# Reading the interface between a minibinder and a bacterial transporter

The target is a bacterial transporter, or possibly one domain of it: MSFPKQIFLLFFFISGSTQVFGASFPVLPEVQVYHTVGSRGSNYSTGALGLSLHLYDEPTGPGRYLHLLALSIPAKTAAWKSRVGDLFLSENGTGFEIGVHDQWVSPSGKGATLSLRKIQWPKVRQGDTDTGEATSDILHMGWSWISGTPIITVWLMGLDIATLNLPHDRKLEMQFALGMRTAF

The starting binder is a 72-residue minibinder: MSRRERRLRRRLARLKTLRAFVKFGTDYILDKAKDTDDDEYVKFVIRFLESLLAAIDAAIKKLEKELEEAEE

Backbone model:
Amino acid sequence: MSFPKQIFLLFFFISGSTQVFGASFPVLPEVQVYHTVGSRGSNYSTGALGLSLHLYDEPTGPGRYLHLLALSIPAKTAAWKSRVGDLFLSENGTGFEIGVHDQWVSPSGKGATLSLRKIQWPKVRQGDTDTGEATSDILHMGWSWISGTPIITVWLMGLDIATLNLPHDRKLEMQFALGMRTAF
Amino acid sequence: MSRRERRLRRRLARLKTLRAFVKFGTDYILDKAKDTDDDEYVKFVIRFLESLLAAIDAAIKKLEKELEEAEE
């Protein structure tokens, strides 16, 4: 069992609790785990780790945060369709995200995110052949909400618009993401 | 100024900020999409993003009208 798995689980439980008290701390850890499917055949999971920086609260509105996240796409979870055939990762993808997140500290627990991501996959293969590097730039429009039964869980969904610069296949793709995030 | 008036002004400011960020993100992604090989899909995505911006603009106009009425 890898050390990062235990840290992700711990952060989910701790962040669920601190989300109830999130406005008390100006800097919070942010952890996300989600899976992305694309309208044109992308399929991959992402782990995200970083910081949520509290900017300010509205008196009767949400708290506003700046999200700064480092992203990892485990190779075993990633596949794409392309004009030259199915593509897979030989190595984990990595990326970065910057965005703004509004979080309503209410019984509803709703949140909304708008962010930009950049992802790099250093070795993409077709069958056993290394075809080179791929990149993606993503506009992420996200929504989150809290569910407390049986364990407090913050769900995350996203509607994403991604450029895919795959070996020999450059395209635009609308993507849907579903997963979990730390709460605040 | 009334409590409703103040709330409407804040919502309007936030929606205008949202509009600016969505516009920036749209322009960024469409610039990165210049080199794609599928004009039909790109046209669809452009229409979607333009519709999103238009919906935000309509919401801004609605709030501006509500604020104008509240100031009377």

The binder lays two helices across the target's strands. Helix 1 runs from a charged patch (target E58, R64 and D102) over a hydrophobic stretch (target L114, L116 and L139). The connecting loop meets target R40, R83 and R170, and helix 2 rests on target L159, I161, L172 and M174. All structures and binding effects here are computed, not measured.

## 1. K32Q

Q: Is it true that K32Q would leave binding unaffected?

A: No, predicted binding drops. Binder K32 lies against target D137, close to the like charge of target K118. Glutamine removes that repulsion, keeps the D137 contact and adds a backbone hydrogen bond to target R170. Perhaps a positive charge beside the aspartate is worth more than these gains.

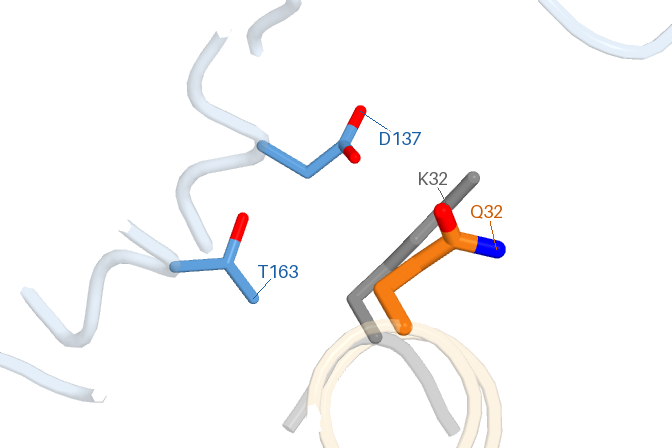
K32Q near target D137 and T163, with the old side chain gray, the new one orange and target residues blue. Throughout, dashed lines are the polar contacts of just the one model drawn; the text goes by what most predictions agree on, which may be fewer bonds.

## 2. I29L

Q: What is the expected outcome of I29L against the best design so far?

A: Binding is likely much impaired. Binder I29 nestles against target D137, I138 and L139, whereas the leucine design finds no reliable placement. Both residues are hydrophobic and equal in size, so isoleucine's branching pattern probably matters.

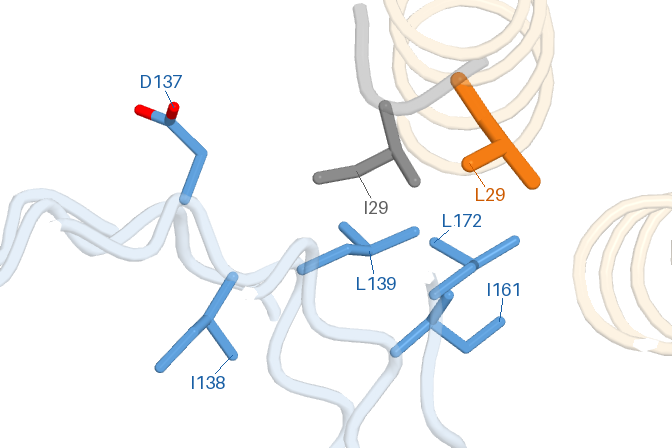
I29L laid onto the earlier pose, beside target D137, I138, L139, I161 and L172.

## 3. T26D

Q: Is it correct to say that T26D outperforms the best design so far?

A: No, it is predicted to underperform by far. Binder T26 only grazes target L139, yet with aspartate the binding mode becomes uncertain. So faint a contact explains little, though a charge near hydrophobic surface may be costly.

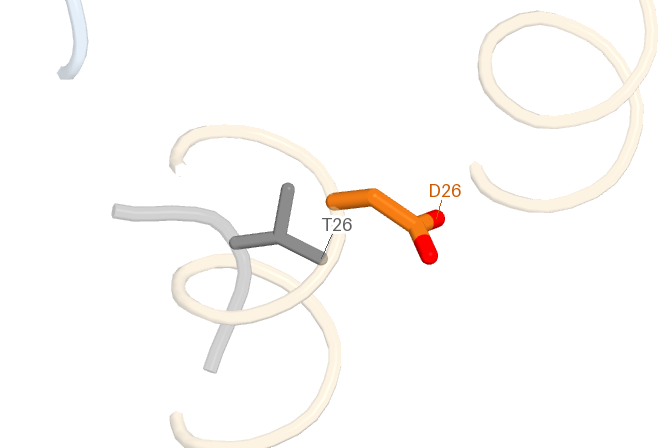
T26D, with no target residue close enough to be drawn.

## 4. Y28L

Q: Would Y28L hurt the binder's grip on the target?

A: Yes, the modelled grip weakens greatly. Binder Y28 rests on target L116 and D137 and hydrogen-bonds to the aspartate. With leucine, no convincing complex emerges, suggesting that hydrophobicity alone cannot replace a ring tipped with a hydroxyl.

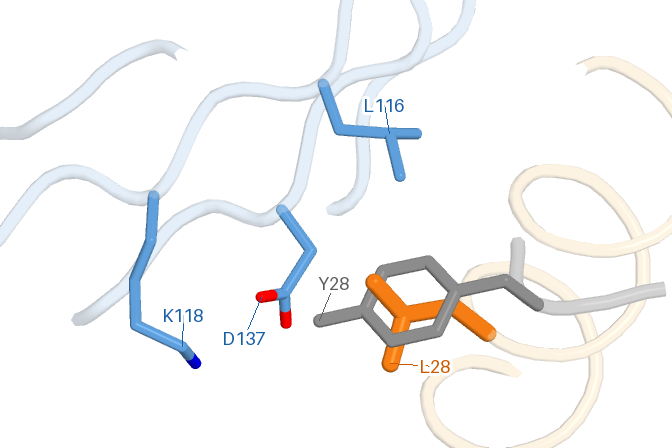
Y28L beside target L116, K118 and D137.

## 5. K32L

Q: Is it true that K32L would leave binding as it is?

A: No, computed binding falls. Like glutamine, leucine still touches target D137 and gains a backbone hydrogen bond to target R170. Elsewhere, binder I29 loses target I138 and binder T36 loses target K171. Two different neutral residues now point to a useful role for lysine's charge.

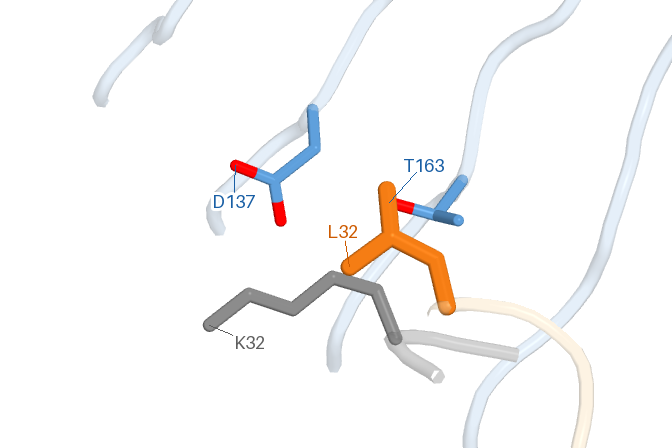
K32L near target D137 and T163, with the old binder laid onto the new pose.

## 6. Y28K

Q: How is Y28K expected to compare with the best design so far?

A: It likely binds far worse. Lysine could in principle pair with target D137, the tyrosine's hydrogen-bond partner, but the design has no dependable pose. A flexible chain presumably covers target L116 less well than a flat ring.

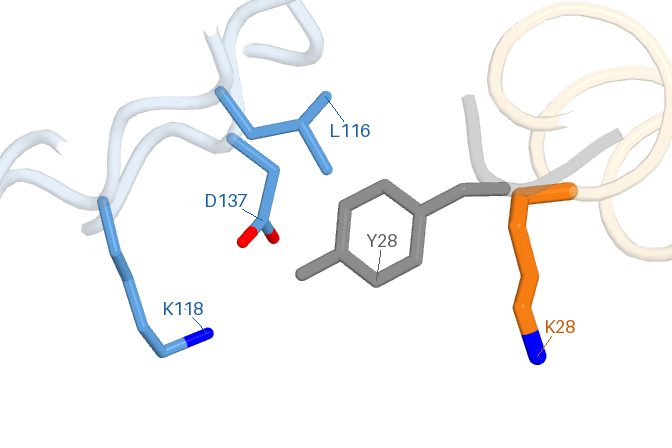
Y28K laid onto the earlier pose, beside target L116, K118 and D137.

## 7. R14F

Q: Does R14F outperform the best design so far?

A: No, it underperforms in the prediction. Binder R14 touches target E58 and P62 and forms a salt bridge with target D102, despite the nearby positive charge of target R64. Phenylalanine settles on target W104 instead, the binder shifts, and its I29, A33 and T36 each lose a contact. In this design, arginine seems to hold helix 1 in position.

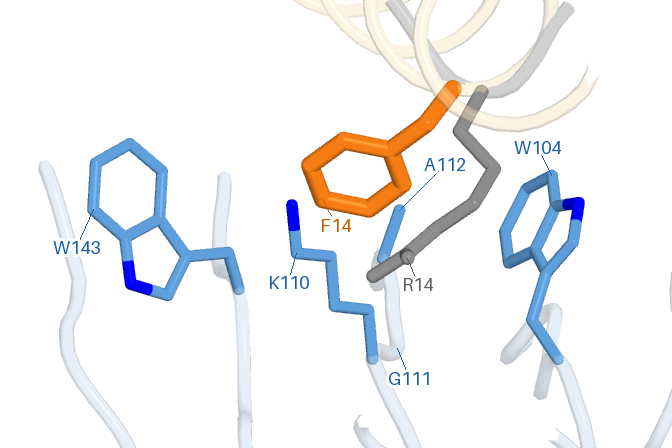
R14F near target W104, A112 and W143, with the old binder laid onto the new pose.

## 8. D37Y

Q: Would D37Y loosen the binder's hold?

A: Yes, predicted binding weakens sharply. In the binder's loop, D37 makes a salt bridge with target R83 and a backbone hydrogen bond with target R170. Tyrosine removes a like charge near target D169, but leaves the pose unresolved. A bulky neutral ring probably suits these arginines less than a small acid does.

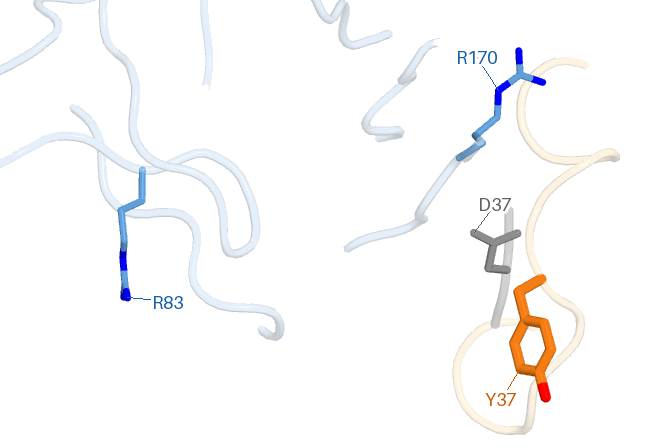
D37Y beside target R83 and R170.

## 9. R14L

Q: Is it true that R14L would make no difference to binding?

A: No, binding is expected to drop. Leucine, like phenylalanine, trades the charged patch for target W104, while binder I29 and T36 lose contacts. Again, the likely cost is giving up the link to target D102 with nothing to replace it.

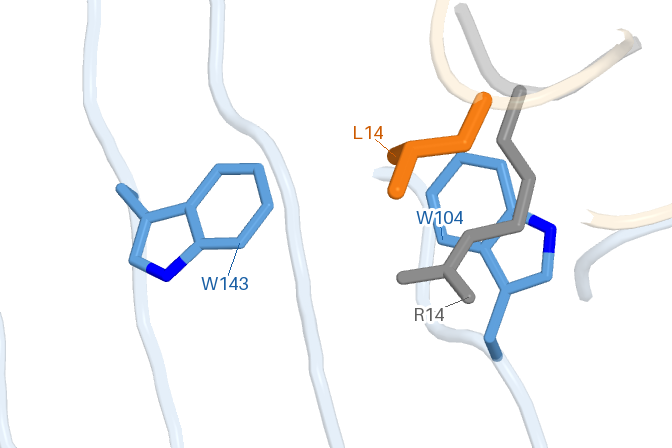
R14L near target W104 and W143, with the old binder laid onto the new pose.

## 10. G25Q

Q: What outcome should we expect from G25Q?

A: Binding is likely severely impaired. Binder G25 just brushes target L116 and L139, and with glutamine there is no credible docked arrangement. Having no side chain, glycine may let the helix approach the strands closely, leaving little room for anything larger.

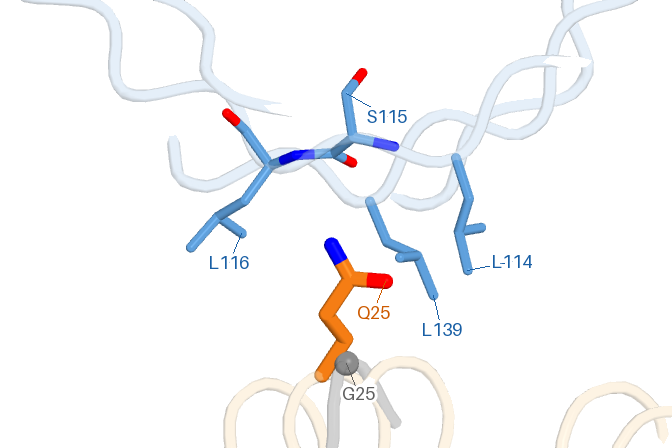
G25Q beside target L114, S115, L116 and L139.

## 11. L18N

Q: Is it correct to say that L18N outperforms the best design so far?

A: Yes, it is predicted to do so by a wide margin. Binder L18 has no lasting target contact, whereas asparagine hydrogen-bonds to target R64 and touches target L114. Binder R14 now also lies against target R64, and binder F21 gains target G99 and L116, although binder I29 loses target L139. A small amide seems well suited to this border between charged and hydrophobic surface. L18N is carried forward.

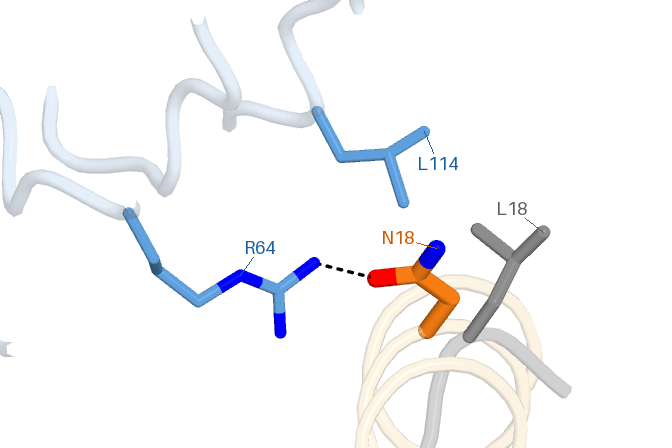
L18N beside target R64 and L114.

## 12. F21M

Q: Would adding F21M hurt the grip of the L18N design?

A: Yes, computed binding weakens. The ring of binder F21 covers target G99, L114, S115 and L116. Methionine keeps only L114 of these and adds target V100. New contacts from binder R10, R14 and I29 do not make up the difference, which suggests that this surface favors a broad, flat side chain.

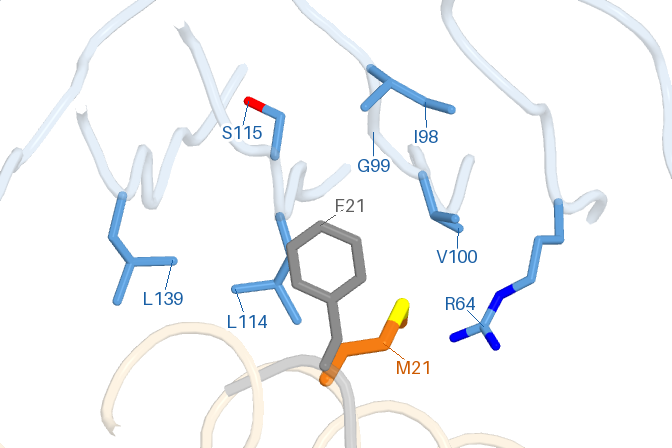
F21M among target R64, I98, G99, V100, L114, S115 and L139.

## 13. Y41F

Q: Is it true that Y41F would leave the L18N design's binding unaffected?

A: No, modelled binding declines. On helix 2, binder Y41 hydrogen-bonds to target S39 and the backbone of target M174. Phenylalanine still lies against target L172, E173 and M174, but loses both bonds and the contact with target R40. The swap removes only the hydroxyl, so those bonds probably account for the loss.

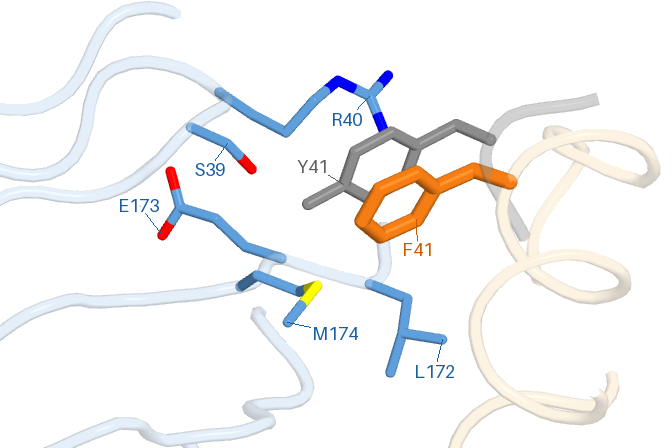
Y41F beside target S39, R40, L172, E173 and M174.

## 14. R14F

Q: What is the expected outcome of R14F when added to the L18N design?

A: Binding is likely improved. Binder R14 gives up salt bridges with target E58 and D102. In exchange, phenylalanine fits against target T18, Y56 and R64, with a backbone hydrogen bond to that arginine. Binder R10 gains target Y56 and P62, and binder T17 reaches target F13.

The same swap lowers predicted binding in design 7, and only L18N separates the two cases. Plausibly, binder N18 now holds the helix in place, freeing position 14 for packing. L18N/R14F becomes the best design so far.

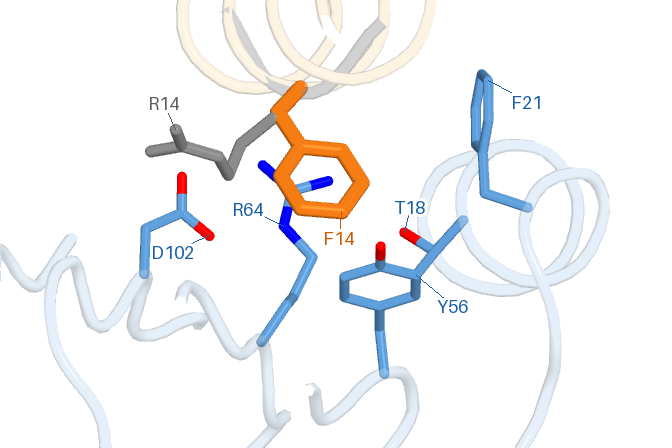
R14F among target T18, F21, Y56, R64 and D102, with the old binder laid onto the new pose.

## 15. F21M

Q: Does L18N/R14F with F21M added outperform the best design so far?

A: No, it is predicted to fall far short. Binder F21 now sits between a target helix (I7, L10, F11) and the target strands (G99, L114, S115, L116). Methionine touches target F11, I14, V100 and L114, while binder Y28 gains target I7 but loses its hydrogen bond to target K118. The ring may matter more in this more enclosed setting.

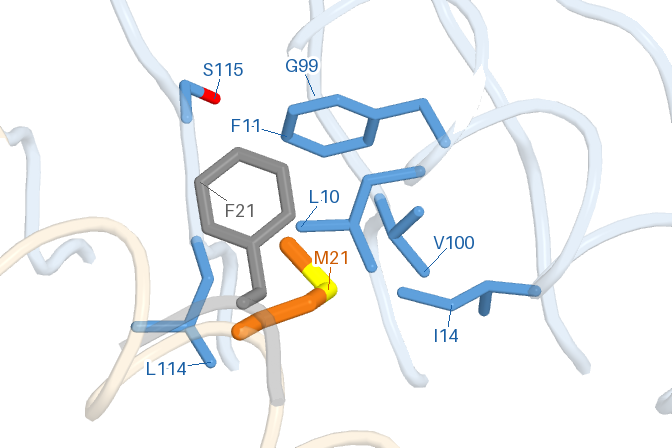
F21M among target L10, F11, I14, G99, V100, L114 and S115.

## 16. L30K

Q: Would L30K hurt the grip of L18N/R14F?

A: Yes, predicted binding weakens greatly. Neither residue at binder position 30 keeps a steady hold on the target, so direct contacts do not explain this. The binder does shift: its F14 leaves target T18 and meets target W104, its T17 gains target D102, and its R10 loses target Y56 and P62. The leucine may support the binder's own fold.

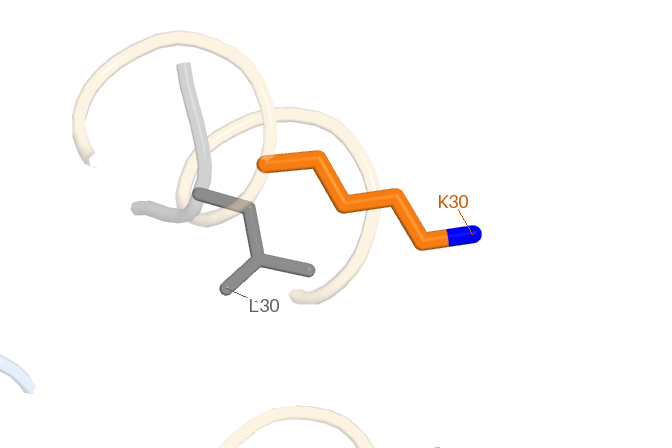
L30K with the old binder laid onto the new pose and no target residue close enough to be drawn.

## 17. K32F

Q: Is it true that K32F would leave the binding of L18N/R14F unchanged?

A: No, computed binding drops steeply. Binder K32 lies against target D137 and T163, and the phenylalanine design cannot be placed with confidence. Like glutamine and leucine, it removes the positive charge, and its rigid ring may also crowd the site.

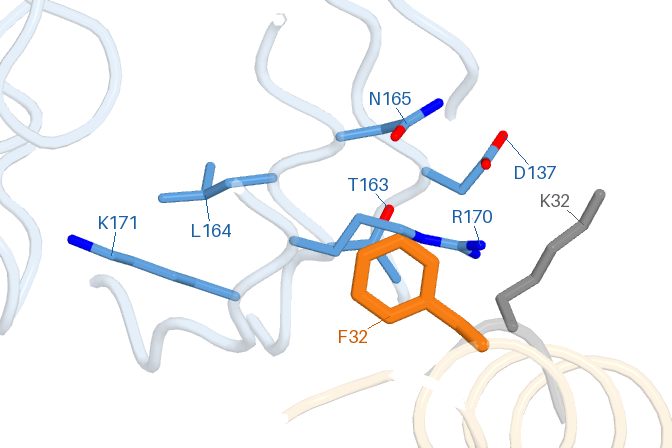
K32F beside target D137, T163, L164, N165, R170 and K171.

## What this target wants

The best design overall is L18N/R14F, with a confidently modelled interface and far better predicted binding than the start: MSRRERRLRRRLAFLKTNRAFVKFGTDYILDKAKDTDDDEYVKFVIRFLESLLAAIDAAIKKLEKELEEAEE

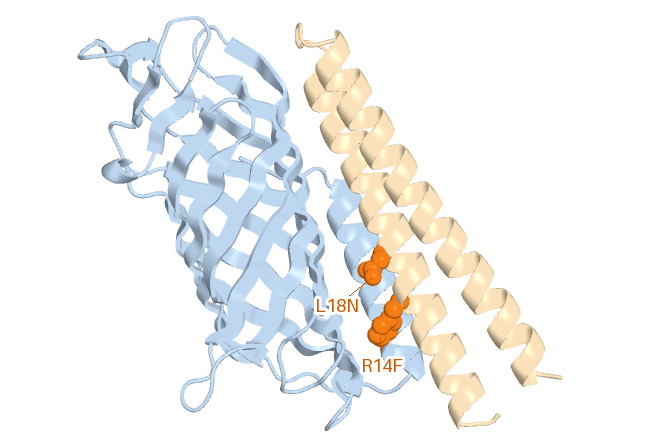
The whole final complex, with the target pale blue, the binder pale orange and the side chains changed by L18N/R14F as orange spheres.

Early in binder helix 1, the predictions favor a small polar residue at 18, where asparagine hydrogen-bonds to target R64 and D102 in the final complex. With it in place, they favor phenylalanine at 14, against target T18, Y56 and R64. Without it, arginine does better than either hydrophobic replacement, so a swap can be worth revisiting once its surroundings change.

Further along the binder, they favor an aromatic ring at 21 between the target's helix and strands, glycine at 25, tyrosine at 28 for both packing and hydrogen bonds, isoleucine at 29, and lysine at 32 beside target D137. The binder's loop offers acids to the target's arginines: D35 to R170, D37 to R83 and D38 to R40, though only D37 is tested by a swap. On helix 2, the predictions favor keeping the hydroxyl of binder Y41, while the untested F44, V45 and F48 cover the hydrophobic surface around target M174.

They disfavor bulk at binder position 25, an acid at 26, lysine at 30, neutral replacements at 32 or 37, and loss of the rings at 21 and 28. Even swaps as conservative as I29L and Y41F carry a predicted cost.